# Substitutions in a minibinder against prephenate dehydrogenase

The target came from a gammaproteobacterial prephenate dehydrogenase: MENIVSSLEENLKELYRKAIDADNRLKDLKKSGHGKFAAIFKDSNLFTAESDKFMPYLEETAEQILTLKNSDKDLSDAKGDIESIVKKLHLLHKTIADLKNVLK

The starting design was this 71-residue minibinder: NPNDPGTPEGRANALIRELIRLALSYARNYRRRIEALRAAGGGEDAEAAEADAVRTESFFLSLAEALRRYL

This is the structural model for those sequences.
């Protein structure tokens, strides 16, 4: 379990760096007077958070990883949690990459 | 029998294999993004996007490898 948690934590650390950059770009876009932005992941079955910034979604994912780390679950009992975390990590990476492409 | 999904060991291995398939599926998406960026012949922005996609692919490949240790 510990190796899997470390892999998830490494992924999240890289994602954290990307999210800070993406949120700064969104802040600059709002500052230039282009109105309000909707939640990045509205009505998601995956995320509970709803925000116009990436950081709250990373915080939700980080809390889920920490809960997994502290849970003493074996891998078979943790499958749903790991699946949810992996899907969250992927969606965040993909959406940040797509945003950067659109804002070029 | 770890290969028999009717046993606890077999069910655990089936779940691990599902997670491995998911991680590899995501890694393949980033592999396709890398290939598309290279084919487009980009400038500085495309090189940065390619580097990010390579790192992201690597993270999901590493996750798959970590999961394989439990089979």
């Amino acid at each position: 379990m510990e190796n899997i948690v470390s892999s998830l934590e490494e992924n999240l650390k890289e994602l954290y760096r990307k999210a800070i950059d993406a949120d700064n770009r969104l802040k600059d876009l709002k500052k230039s007077g282009h109105g309000k932005f909707a939640a990045i992941f509205k009505d998601s079955n995956l995320f509970t958070a709803e925000s116009d910034k990436f950081m709250p979604y990373l915080e939700e994912t980080a809390e889920q990883i920490l809960t997994l780390k502290n849970s003493d679950k074996d891998l078979s009992d943790a499958k749903g949690d790991i699946e949810s975390i992996v899907k969250k990590l992927h969606l965040l990476h993909k959406t940040i990459a797509d945003l950067k492409n659109v804002l070029k | 029998n770890p290969n028999d999904p009717g046993t606890p060991e077999g069910r655990a291995n089936a779940l691990i294999r599902e997670l491995i398939r998911l991680a590899l599926s995501y890694a393949r998406n980033y592999r396709r993004r890398i290939e598309a960026l290279r084919a487009a012949g980009g400038g500085e922005d495309a090189e940065a996007a390619e580097a990010d996609a390579v790192r992201t692919e690597s993270f999901f490949l590493s996750l798959a490898e970590a999961l394989r240790r439990y089979l």

Let me begin with the site. Two binder helices lay against a largely helical target surface, where hydrophobic I4, L75, I82, V86 and L89 sat among H90, H93 and charged residues such as E14, K18, K79 and E83. All structures and binding changes here were computed, with nothing measured at the bench. In each round, a script made one substitution in the best design so far, which I'll call the incumbent.

Round 1. We began with L19→Q, in the binder's first helix, where leucine rested against the target's K79, I82 and E83. The sequence containing it was predicted to bind far more loosely, and no reliable pose emerged. Glutamine was probably too polar to sit against I82 and the carbon stems of its charged neighbours.

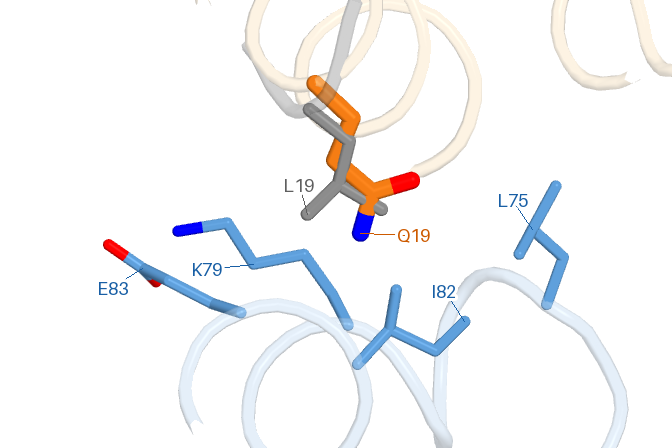
L19→Q laid onto the earlier pose, with the old side chain gray, the new one orange, and target L75, K79, I82 and E83 blue. The close-ups each come from a single predicted structure, whose polar contacts are dashed; the discussion ignores those that don't recur across predictions.

Round 2. One turn back, L15→F replaced a leucine touching target S76 and K79. In the modelled complex, this was an affinity-reducing change. The binder's placement became uncertain, perhaps because a rigid ring was awkward to fit there.

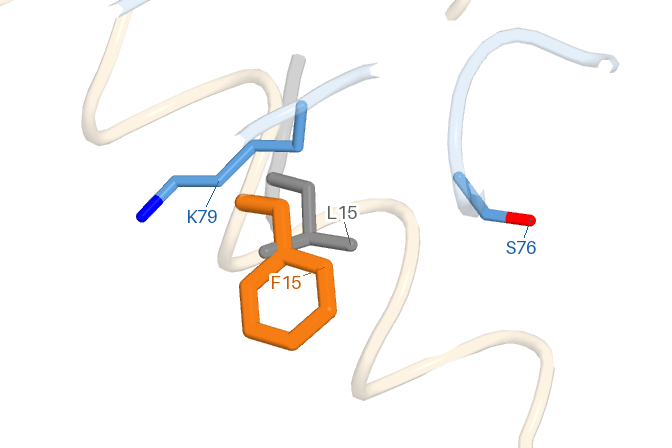
L15→F beside target S76 and K79.

Round 3. In the second helix, A66→W replaced an alanine that only grazed target N3 and I4. Here's my read on the prediction: probably a large loss in affinity. There was no dependable structure to inspect, but tryptophan may have been too bulky.

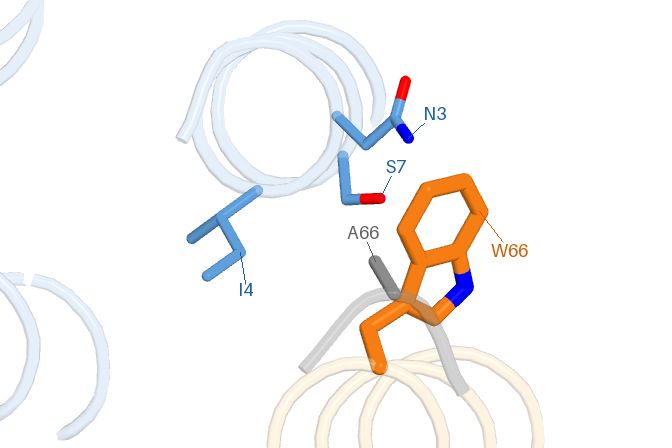
A66→W with target N3, I4 and S7.

Round 4. L22→I altered a first-helix leucine lying against target E83, V86 and K87. This variant lost predicted affinity, and its docking was unresolved. Since the two side chains are isomers, I suspected shape: isoleucine branches right beside the backbone.

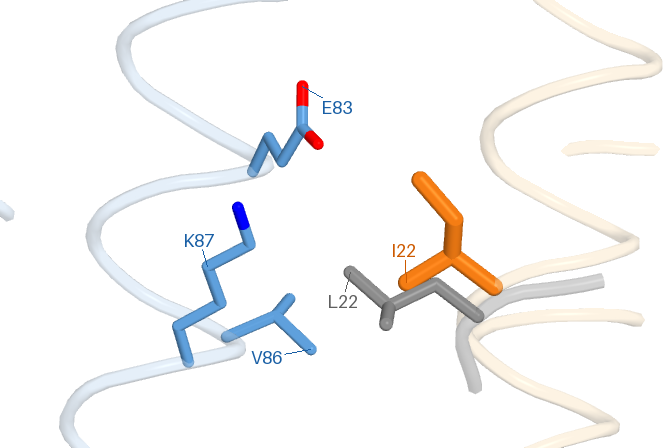
L22→I near target E83, V86 and K87.

Round 5. L22→A shortened that same leucine facing target E83, V86 and K87. Computed recognition of the target was far poorer than in the incumbent, with no trustworthy pose. A methyl group presumably could not reach the surface leucine had covered.

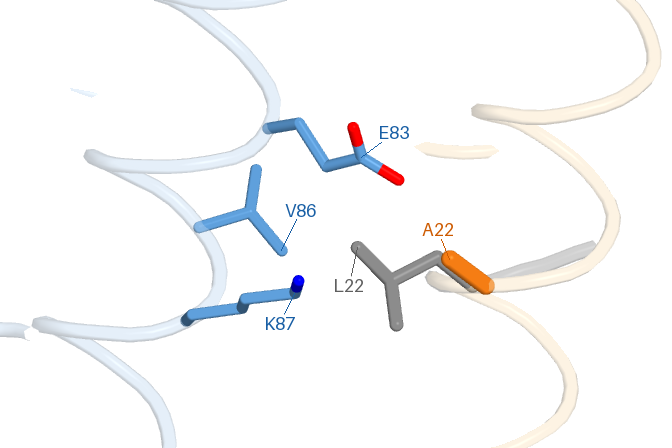
L22→A facing target E83, V86 and K87.

Round 6. Y30→I replaced a first-helix tyrosine that leaned on target H90 and H93 and hydrogen-bonded to the side chain and backbone of H90. The resulting sequence was predicted to bind much more loosely. Its contacts were uncertain, but isoleucine lacks both the ring and the hydroxyl, and either may have mattered.

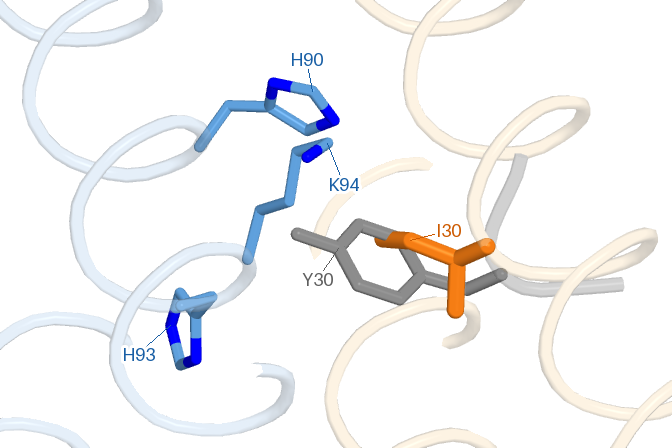
Y30→I with target H90, H93 and K94.

Round 7. L22→E put an acid in place of the leucine touching target E83, V86 and K87. For the complex, the change was computed to reduce affinity, though less severely than alanine had. No firm pose emerged. Glutamate's longer stem may have preserved some packing, while its charge suited V86 and E83 poorly.

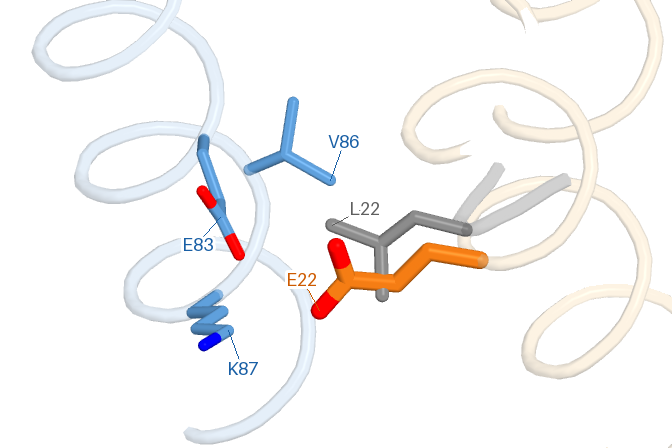
L22→E beside target E83, V86 and K87.

Round 8. Y30→V returned to the tyrosine that bonded to target H90 and rested on H93. I read this prediction as a probable large loss in affinity. The binder could not be placed with confidence, and the result again suggested that a branched aliphatic residue could not stand in for tyrosine.

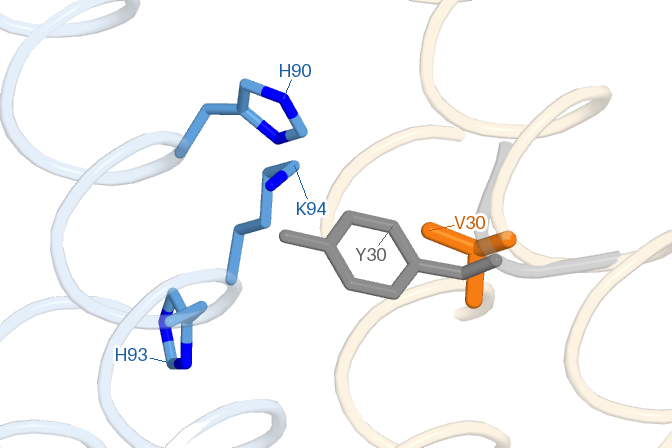
Y30→V laid onto the earlier pose, with target H90, H93 and K94.

Round 9. Y26→I changed the tyrosine one turn earlier, which covered target V86, K87 and H90. The variant lost a great deal of predicted affinity and had no settled pose. Isoleucine probably could not span the same surface as the broad ring.

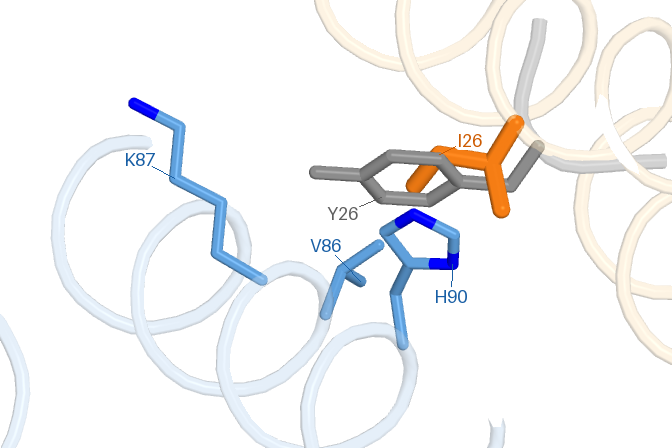
Y26→I near target V86, K87 and H90.

Round 10. A66→R put a long, positive side chain where alanine had brushed target N3 and I4. Modelled recognition was far poorer than in the incumbent. The geometry was unreliable, so I could only guess that arginine's length or charge fitted badly beside I4.

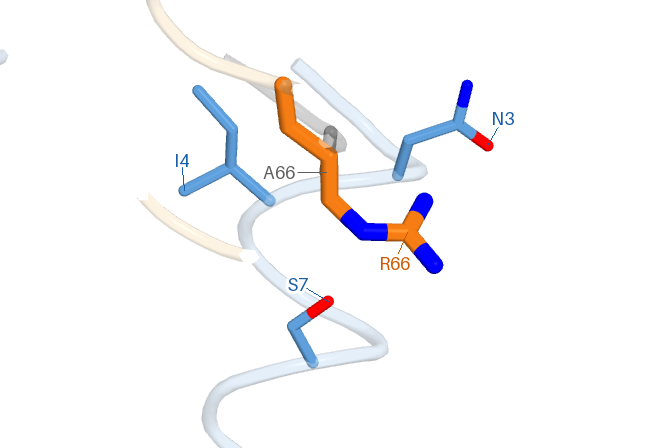
A66→R beside target N3, I4 and S7.

Round 11. F60→M replaced a second-helix phenylalanine nestled against target L89, H90 and H93. The sequence containing methionine was expected to bind far more loosely. No clear arrangement emerged, but since methionine is also hydrophobic, the ring's flat, rigid shape probably mattered.

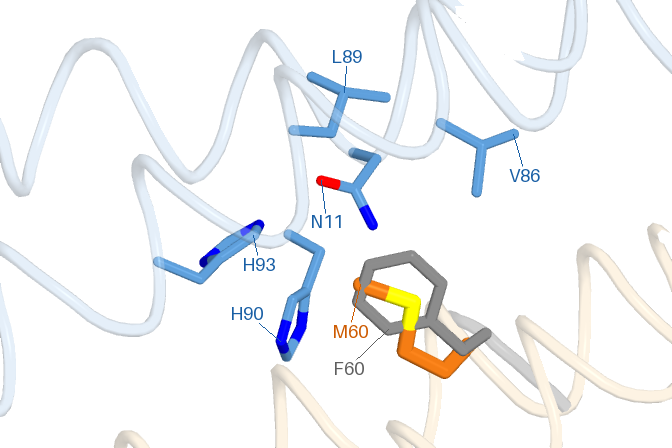
F60→M among target N11, V86, L89, H90 and H93.

Round 12. A66→L revisited the alanine just within reach of target N3 and I4. In the modelled complex, this was an affinity-enhancing change, and the variant became the incumbent. L66 packed against target N3. Elsewhere, binder F59 traded target E10 and E14 for S7, binder L67 reached target L75, and binder L22 lost target V86. Leucine apparently filled spare room without tryptophan's bulk or arginine's charge.

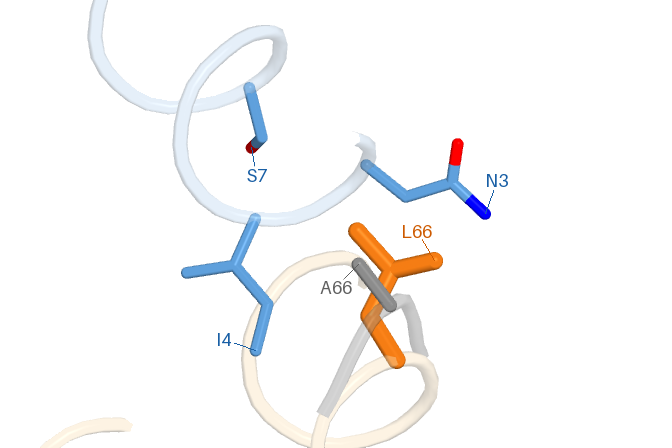
A66→L with target N3, I4 and S7.

Round 13. D52→E lengthened a second-helix aspartate that touched target K18 and sat near the like charge of target E14. My read on the computation: probably a large loss in affinity. The pose was too uncertain to explain it, though the extra carbon might have pushed the acid toward E14.

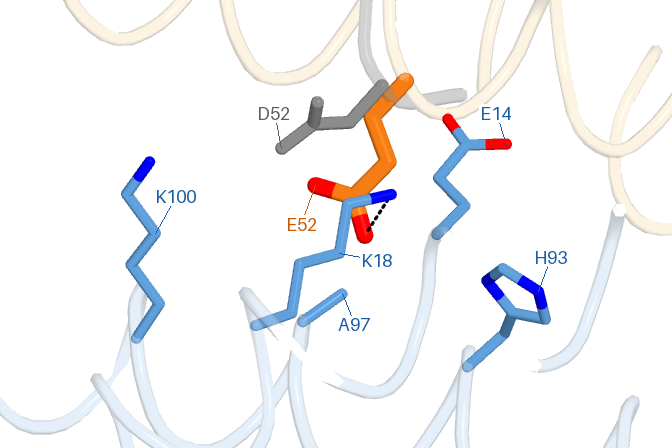
D52→E among target E14, K18, H93, A97 and K100.

Round 14. Near the end of the second helix, Y70→E replaced a tyrosine that hydrogen-bonded to the backbone of target M1 and lay against I4 and L75. This variant gained a great deal of predicted affinity and became the incumbent, keeping L66. E70 touched only target L75, while binder L66 now reached target I4 and binder L22 regained target V86. Removing the ring may have let the helices settle better; the contacts showed no role for the new charge.

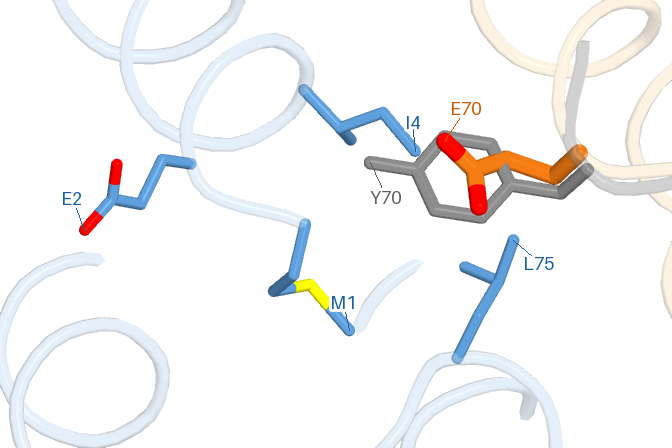
Y70→E with target M1, E2, I4 and L75.

Round 15. L15→D changed the first-helix leucine resting on target S76 and K79. Predicted recognition was about equal to that of the incumbent, which stayed. D15 kept the contact with K79 but not S76, suggesting that leucine's packing contributed little, or that an acid near lysine compensated.

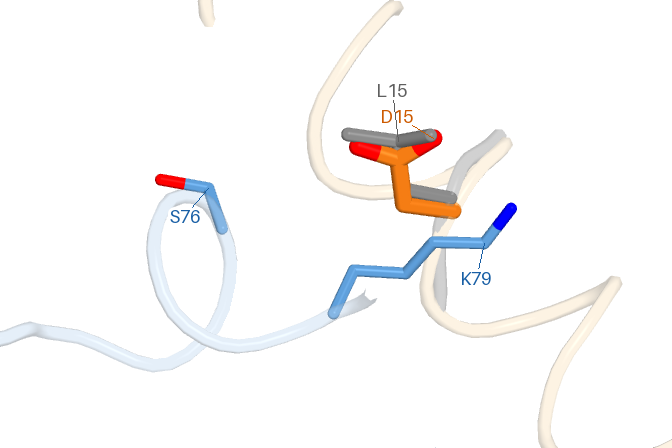
L15→D near target S76 and K79.

Round 16. Early in the first helix, A12→R replaced an alanine that scarcely met target S76. The sequence containing it was predicted to bind more tightly and took over as incumbent. R12 lay against S76, while binder L67 lost contact with target L75. Arginine's reach seemed the likeliest explanation, since it formed no salt bridge with the target.

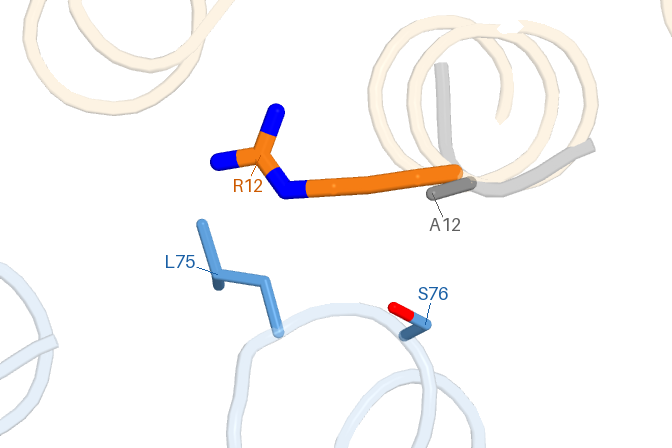
A12→R beside target L75 and S76.

Round 17. L19→K put a positive charge where leucine met target K79, I82 and E83. For the complex, this was predicted to be a strongly affinity-reducing change. The binder adopted a different pose, with K19 against target V102 and L103. As with glutamine, the original patch apparently disfavored a polar group, and target K79 may have added repulsion.

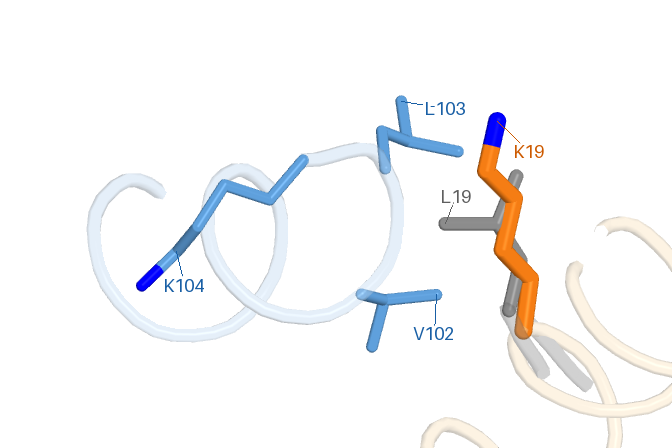
L19→K with target V102, L103 and K104, the old binder laid onto the new pose.

Round 18. L15→A trimmed the leucine touching target S76 and K79. Here's my read on that prediction: probably no real difference, so the incumbent stayed. A15 still touched K79. This position seemed to tolerate smaller residues better than a larger one, although phenylalanine had been tested in an earlier design.

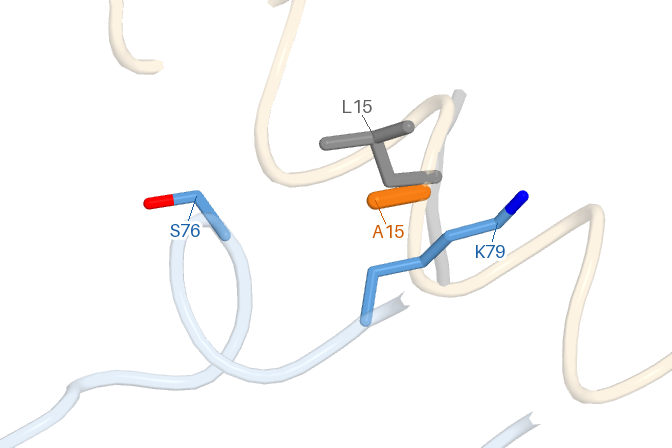
L15→A with target S76 and K79.

The best design carried A12→R, A66→L and Y70→E, and had a confidently modelled interface with far better predicted binding than the start: NPNDPGTPEGRRNALIRELIRLALSYARNYRRRIEALRAAGGGEDAEAAEADAVRTESFFLSLAELLRREL

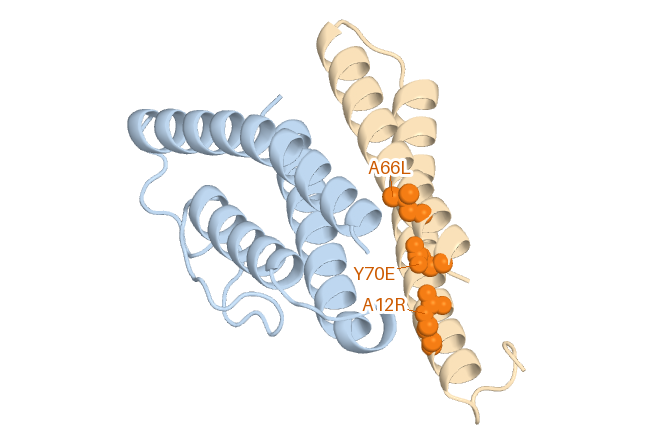
The whole final complex, with the target pale blue, the binder pale orange, and the side chains that differ from the start as orange spheres.

So what did this target want from a binder? At the centre, the predictions favored leucines at 19 and 22, against the target's stretch from K79 to K87, and aromatic Y26, Y30 and F60 around target H90, with Y30 also supplying hydrogen bonds. They preferred the shorter acid at 52, which ended in a salt bridge with target K18. Binder E18, R33 and R55 paired with target K79, D98 and E14, respectively, but were never varied.

Toward the edge, the predictions favored arginine's reach at 12, a medium hydrophobic residue such as leucine at 66, and glutamate over tyrosine at 70, while 15 accepted leucine, alanine or aspartate. They argued against polar residues at 19, shortening, early branching or an acid at 22, removing the central rings, and placing phenylalanine at 15 or tryptophan or arginine at 66.